Engineer: An arginine on one of the target's helices stands out at this site, offering both a charge and a long hydrocarbon stem. The target is a bacterial CoA-binding domain-containing protein: MTENTDAVIRTVLTDTEVWAVVGLSENTARAAYGVAAYLRRHGKRTVPVHPSAPVIDGEQGYPTLSDIPFPVDVVDLFVRSDLVGPVIDEAVKIGAGAVWTQLGVIDEAAQSRARDAGLNVVVDACPRIEGPRLLGWH

The starting minibinder has 82 residues: SNPRLEAFRREAEAVLARIESASPEELERLRDRLNALVGQYVYPLLDEPGALSEAQIVEMGEIFRTVVDALEAEFRKVRAAQ

This is the structural model for those sequences.
């Protein structure tokens, strides 16, 4: 059972600025594109993380989390569950404040490791659903 | 109401109805089914401007969480029985 509390979700959505969006590319049909746009509408800086290192809405992307040359508040993960564990561990390594796995993305062991390291962890959730629910975001 | 939201509800409730009696193998298939419904309904509805009201977006999220929570609870029971 994941432990998404409303307080944790609200804190991550409101008290953060820099979101590294893993899986964000120029493919507008992918969920990451719409979620990143939504976050930007609500004042977040969305940094693409994708092998292609794309530029999205003027923001330079990077091939890996470790390539990002500035602090990251939230690592937002659109990575398949069987591949997400090492990326969660990398989020811990770079000192991110939180990890957020998107709908259907779960690795309980890696999520536990991130919590033990002191990160806020939001699991199996989407800002496009939680923003309206918890904060009245449009 | 939105027909696609109603279709998502119907399909998600069908998953929910099967969870309690499911074998471990069936639980994995039901989880795969729920994930497929997210791709088929949830994200496309969020991506279409004006398709859902704020209340409908909240409703969709509640449907999803109900099924996910039931799946995880049942997986925990199956693992505990081993």
């Amino acid at each position: 059972m994941t432990e998404n509390t409303d307080a944790v979700i609200r804190t991550v959505l409101t008290d953060t600025e820099v979101w590294a969006v893993v899986g964000l590319s120029e493919n507008t049909a992918r969920a990451a594109y719409g979620v990143a746009a939504y976050l930007r509408r609500h004042g977040k800086r969305t940094v693409p993380v994708h092998p292609s290192a794309p530029v999205i809405d003027g923001e330079q992307g990077y091939p890996t989390l470790s390539d990002i040359p500035f602090p990251v508040d939230v690592v937002d993960l659109f990575v398949r569950s069987d591949l997400v564990g090492p990326v969660i561990d990398e989020a811990v390594k770079i000192g991110a404040g939180a990890v957020w796995t998107q709908l259907g993305v779960i690795d309980e062991a890696a999520q536990s490791r991130a919590r033990d390291a002191g990160l806020n962890v939001v699991v199996d959730a989407c800002p496009r659903i939680e923003g309206p629910r918890l904060l009245g975001w449009h | 109401s939105n027909p696609r939201l109603e279709a998502f509800r119907r399909e998600a409730e069908a998953v929910l109805a099967r969870i309690e009696s499911a074998s471990p193998e069936e639980l994995e298939r039901l989880r795969d089914r729920l994930n497929a419904l997210v791709g088929q309904y949830v994200y496309p509805l969020l991506d279409e401007p004006g398709a859902l009201s704020e209340a409908q977006i909240v409703e969709m999220g509640e449907i999803f969480r109900t099924v996910v929570d039931a799946l995880e609870a049942e997986f925990r029971k199956v693992r505990a029985a081993q």

Analyst: Every structure and binding effect here is computed, and none is measured. Each step is compared with the baseline, the best design so far. Swapped residues are the binder's; the partners they touch are the target's.

Engineer: Take tryptophan in place of Arg31, which grazes Ile106, and serine in place of Val58, which rests on Arg133. Worth it?

Analyst: Probably not; binding is predicted to fall. The binder sits differently, with Trp31 against Arg80, while the small, polar Ser58 has no steady partner.

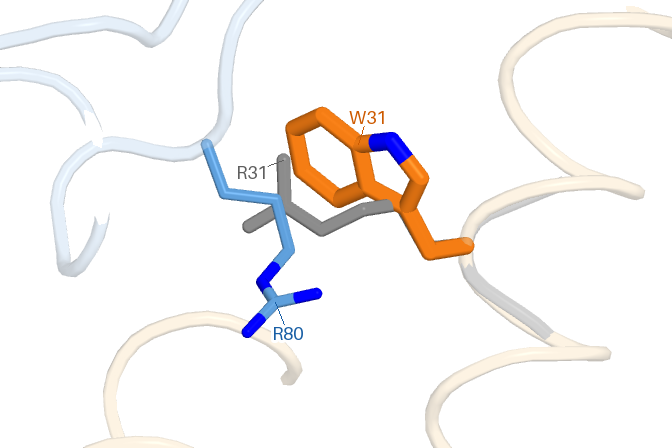
Tryptophan in place of Arg31 near target Arg80, with the old side chain gray, the new orange and the target blue. In every panel, a dashed line is a polar contact in that particular model; the text goes by what most predictions agree on, which may be fewer bonds.

Engineer: Asp47 pairs with Arg128, Ile57 lies against Pro132, and Val58 against Arg133. Are proline, methionine and isoleucine in their respective places an improvement or a regression?

Analyst: A large predicted regression, with no reliable placement of the binder. Proline may disrupt its second helix, but that swap isn't isolated.

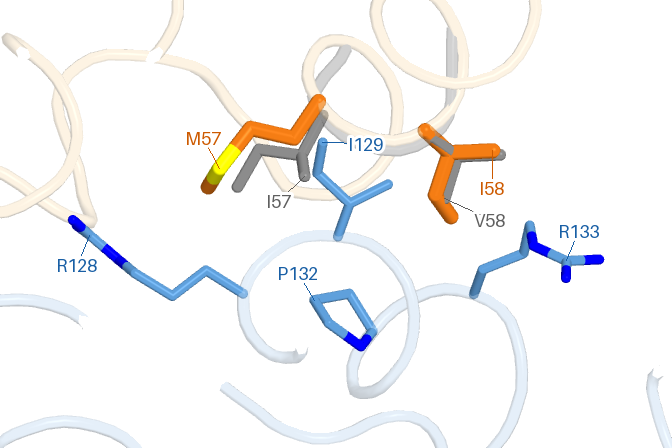
Methionine in place of Ile57 and isoleucine in place of Val58, near target Pro132 and Arg133.

Engineer: Consider tryptophan in place of Val42, which brushes Leu103 and Ile129, and histidine in place of Glu54, which skims Pro132 and the target's tail. Is binding raised, lowered or preserved?

Analyst: Sharply lowered, the prediction says, and the docking is uncertain. Tryptophan may be too bulky there.

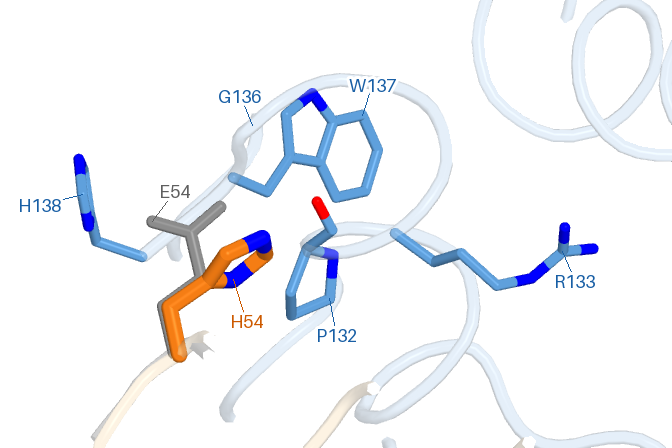
Histidine in place of Glu54, near target Pro132, Trp137 and His138.

Engineer: Would tryptophan in place of Asp47, tyrosine in place of Val58 and histidine in place of Arg65 improve our hit? The originals meet Arg128, Arg133 and Glu130, respectively.

Analyst: No, a major setback is expected, with no trustworthy complex. Giving up two salt bridges while adding bulk could explain it.

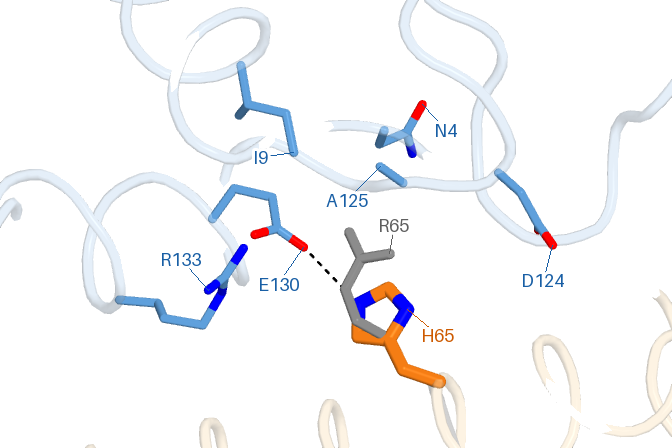
Histidine in place of Arg65, near target Asp124, Glu130 and Arg133.

Engineer: Val42 lightly touches Leu103 and Ile129, and Arg76 just reaches Met1. Tell me what leucine in place of Val42 and lysine in place of Arg76 do to affinity.

Analyst: They lower predicted affinity. Leu42 only grazes Ile129, and Lys76 holds nothing steadily. The binder shifts and gains other contacts, but its Val38 leaves Leu103 and its Tyr43 leaves Ala31 and Gln102, perhaps the greater cost.

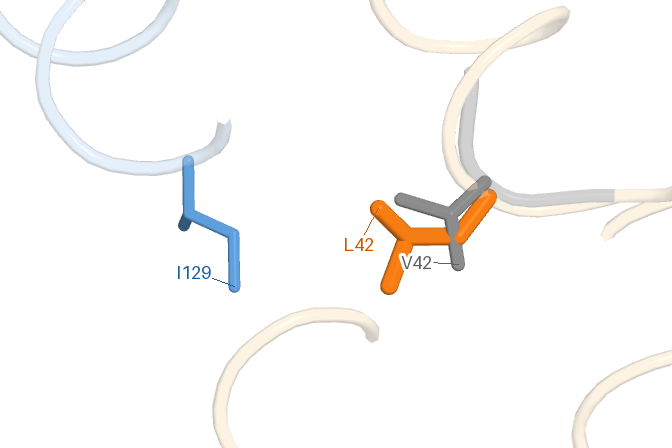
Leucine in place of Val42, near target Ile129.

Engineer: Describe binding with lysine in place of Arg31, asparagine in place of Ile57 and lysine in place of Glu72. The originals skim Ile106, cover Pro132 and lean on Met1, respectively.

Analyst: Far weaker than the baseline, as modelled, with no dependable arrangement. Making hydrophobic position 57 polar is one possible cause.

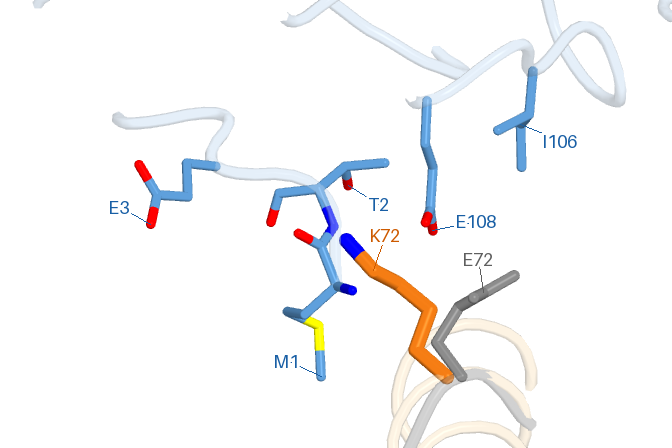
Lysine in place of Glu72, near target Met1, Ile106 and Glu108.

Engineer: Asn35 brushes Gly104. Tyr43 nestles against Ala31, Leu103 and Cys126 and hydrogen-bonds to Gln102. Is valine in place of Asn35, with alanine in place of Tyr43, worthwhile?

Analyst: Probably not; predicted binding falls steeply, and no convincing fit emerges. Alanine may leave a hollow where the ring sits, though valine could contribute.

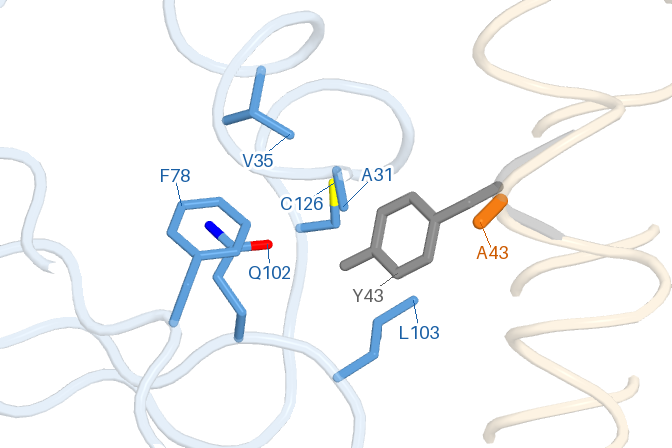
Alanine in place of Tyr43, near target Ala31, Gln102, Leu103 and Cys126.

Engineer: Now alanine in place of Glu25, phenylalanine in place of Asp47 and glutamine in place of Glu72. Glu25 has no steady partner, Asp47 pairs with Arg128, and Glu72 touches Met1 near Glu108. Improvement or regression?

Analyst: A large predicted improvement, and all three swaps enter the baseline. Phe47 lies against Gly34, Val35 and Arg128, Gln72 meets Ile106, and Ala25 stays free. Binder Tyr43 adds a hydrogen bond to Leu103's backbone, while binder Glu54 and Ile57 engage Arg128. The ring plausibly covers nonpolar surface that aspartate cannot, and glutamine may relieve repulsion from Glu108. The credit can't be divided.

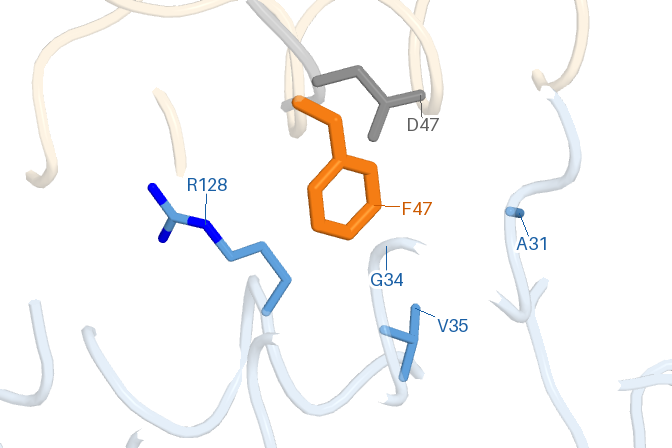
Phenylalanine in place of Asp47, near target Gly34, Val35 and Arg128.

Engineer: Consider histidine in place of Phe64 and serine in place of Val68. Both originals press on Asp124, and Phe64 also on Leu103. Does that raise, lower or preserve binding?

Analyst: It raises computed binding, so both carry forward. His64 keeps Leu103 and Ser68 hydrogen-bonds to Asp124, although binder Arg76 loses a bond to Met1's backbone. The aspartate's charge probably prefers polar neighbours to greasy ones.

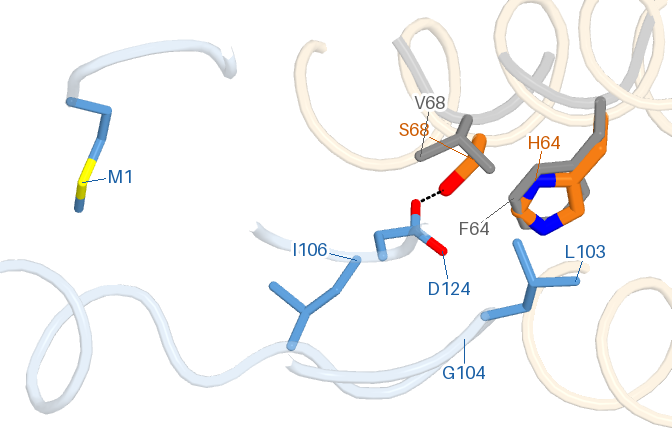
Histidine in place of Phe64 and serine in place of Val68, near target Leu103 and Asp124.

Engineer: Would glycine in place of Ser1, asparagine in place of Glu54 and glutamate in place of Gln56 improve our hit? Only Glu54 has a steady partner, Pro132.

Analyst: No, a lateral change is predicted, so the baseline stays. Asn54 keeps Pro132 and bonds to Trp137's backbone, while binder Tyr43 loses its bond to Leu103. These may cancel.

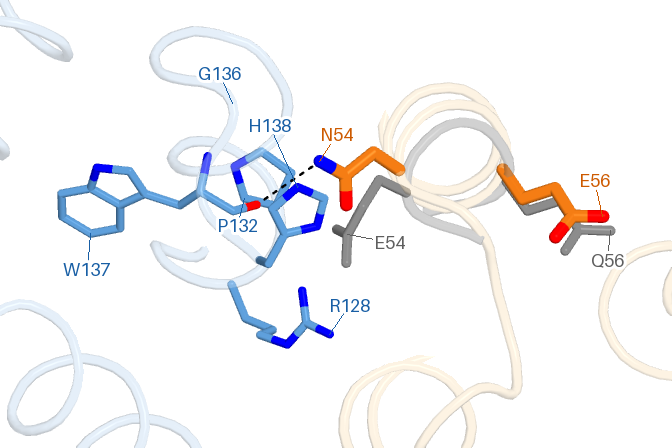
Asparagine in place of Glu54 and glutamate in place of Gln56, with target Pro132 and Trp137.

Engineer: Tyr43 engages Ala31, Gln102 and Leu103, and Glu54 rests on Pro132. What do methionine in place of Tyr43 and leucine in place of Glu54 do to affinity?

Analyst: They leave predicted affinity about unchanged. Met43 keeps only Ala31, and Leu54 keeps Pro132. Tyrosine's hydrogen bonds seem dispensable if hydrophobic bulk remains.

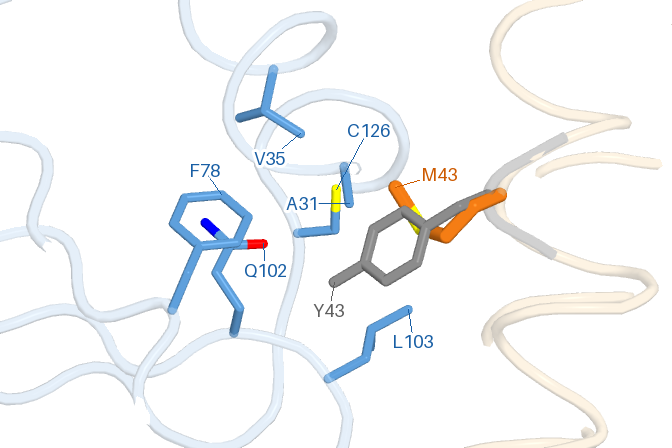
Methionine in place of Tyr43, near target Ala31, Gln102 and Leu103.

Engineer: Describe binding with isoleucine in place of that same Tyr43 and methionine in place of Arg76, now salt-bridged to Glu108.

Analyst: It is expected to bind much as the baseline does. Ile43 keeps Ala31, and Met76 only skims Met1 and Glu108. Binder Gln72 gains a hydrogen bond to Glu108, possibly offsetting the lost bridge.

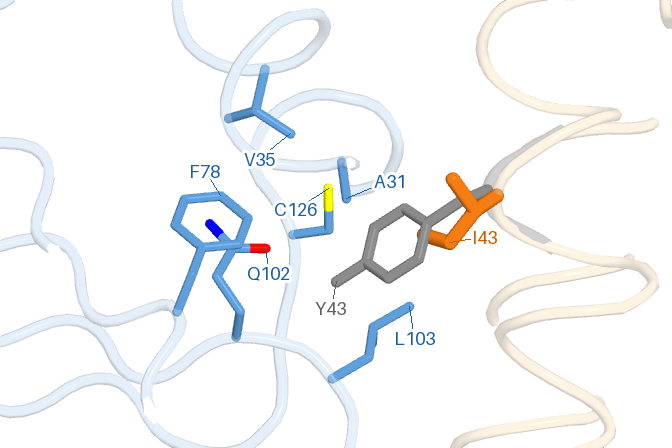
Isoleucine in place of Tyr43, near target Ala31, Gln102 and Leu103.

Engineer: Glu54 touches Pro132, Ile57 touches Arg128 and Ile129, and His64 touches Leu103. Are asparagine, alanine and tyrosine in their respective places worth it?

Analyst: Not for binding; little change is expected. Ala57 scarcely reaches its partners, but Asn54 bonds to Trp137's backbone, and Tyr64 to Asp124 and Gly104's backbone. New hydrogen bonds may balance lost packing.

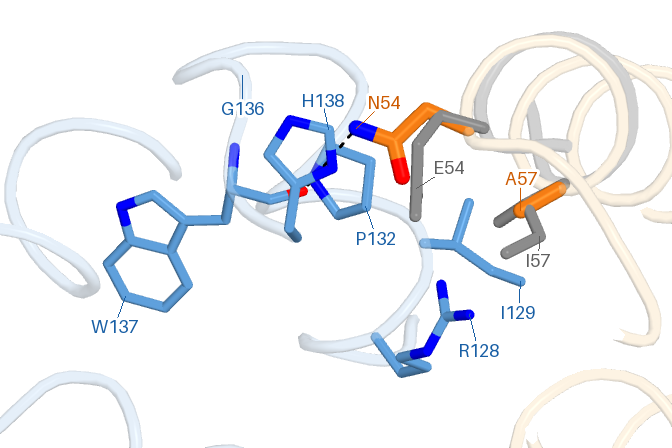
Asparagine in place of Glu54 and alanine in place of Ile57, near target Arg128, Ile129 and Trp137.

Engineer: Next, aspartate in place of Phe47, which covers Gly34, Val35 and Arg128, and arginine in place of Ile57, which meets Arg128 and Ile129. Improvement or regression?

Analyst: A severe regression in modelled binding. Asp47 regains its Arg128 salt bridge, Arg57 has no lasting contact, and binder Tyr43 loses both hydrogen bonds. Charge pairing apparently cannot replace the packing at these two positions.

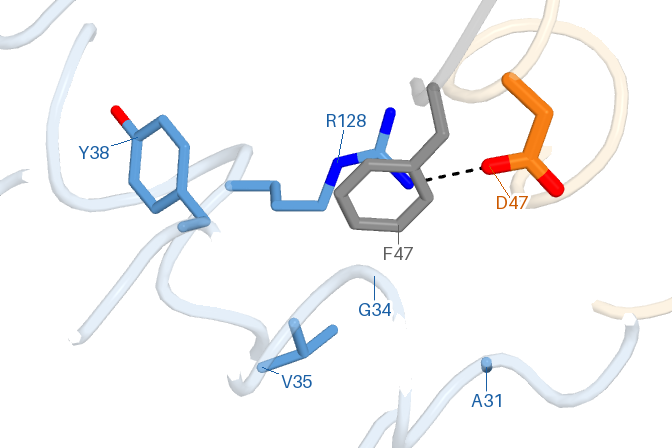
Aspartate in place of Phe47, near target Gly34, Val35 and Arg128.

Engineer: Consider serine in place of that Phe47, valine in place of Gly61, which grazes Ile129, and tyrosine in place of Arg79, which pairs with Glu108. Is binding raised, lowered or preserved?

Analyst: Lowered, by prediction. Val61 settles against Ile129, but Ser47 hardly reaches Arg128 and Tyr79 has no stable partner. Losing the ring and the salt bridge likely outweighs the added packing.

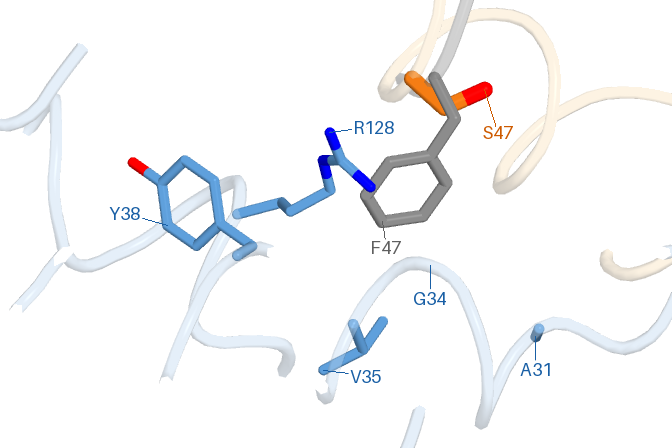
Serine in place of Phe47, near target Gly34, Val35 and Arg128.

Engineer: Describe binding with isoleucine in place of Val38, histidine in place of Phe47 and lysine in place of Arg65. Val38 touches Leu103, Phe47 covers the Gly34 patch, and Arg65 now bonds to Asp124.

Analyst: Predicted binding roughly matches the baseline. Ile38 keeps Leu103 and His47 keeps Gly34. Lys65 lets go, but binder His64 bonds to Asp124, perhaps compensating. A modest ring may suffice at 47.

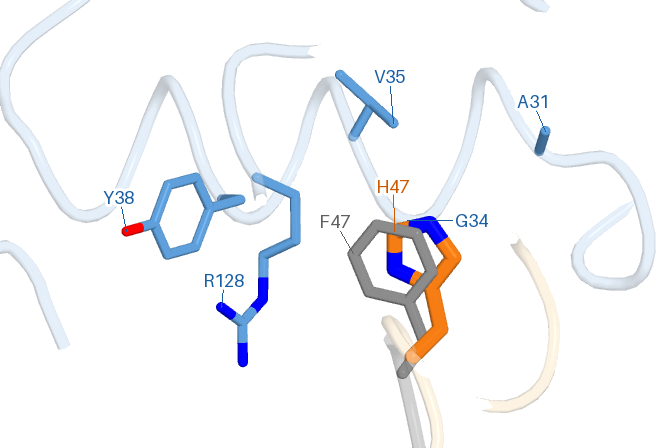
Histidine in place of Phe47, near target Gly34, Val35 and Arg128.

Engineer: Which design ranks best overall?

Analyst: The one carrying Ala25, Phe47, His64, Ser68 and Gln72, predicted to bind far better than the start: SNPRLEAFRREAEAVLARIESASPAELERLRDRLNALVGQYVYPLLFEPGALSEAQIVEMGEIHRTVSDALQAEFRKVRAAQ

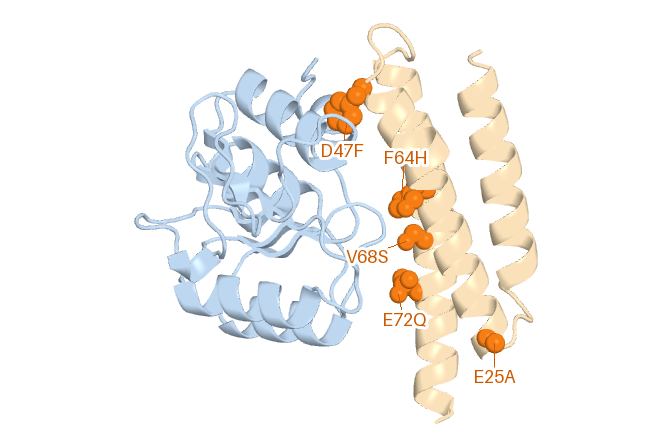
The final complex, with the target pale blue, the binder pale orange and side chains that differ from the start as orange spheres.

Engineer: So what does this target want from a binder?

Analyst: On the binder's second helix, the predictions favor hydrophobic packing: Val38 against Leu103, a sizeable side chain at 43 against Ala31, Leu46 against Arg128 and Ile129, and a modest ring at 47 over Gly34. On its third helix, they favor nonpolar residues at 57 and 58 beside Arg128, Ile129 and Arg133, then polar ones at 64, 65 and 68 around Asp124. Neutral Gln72 and positive Arg76 and Arg79 suit the area around target Glu108, though 76, like 54, tolerates change.

They disfavor aspartate, serine, proline or tryptophan at 47, alanine at 43, asparagine or arginine at 57, and extra bulk at 42. Each warning is an inference, since those swaps all come with others.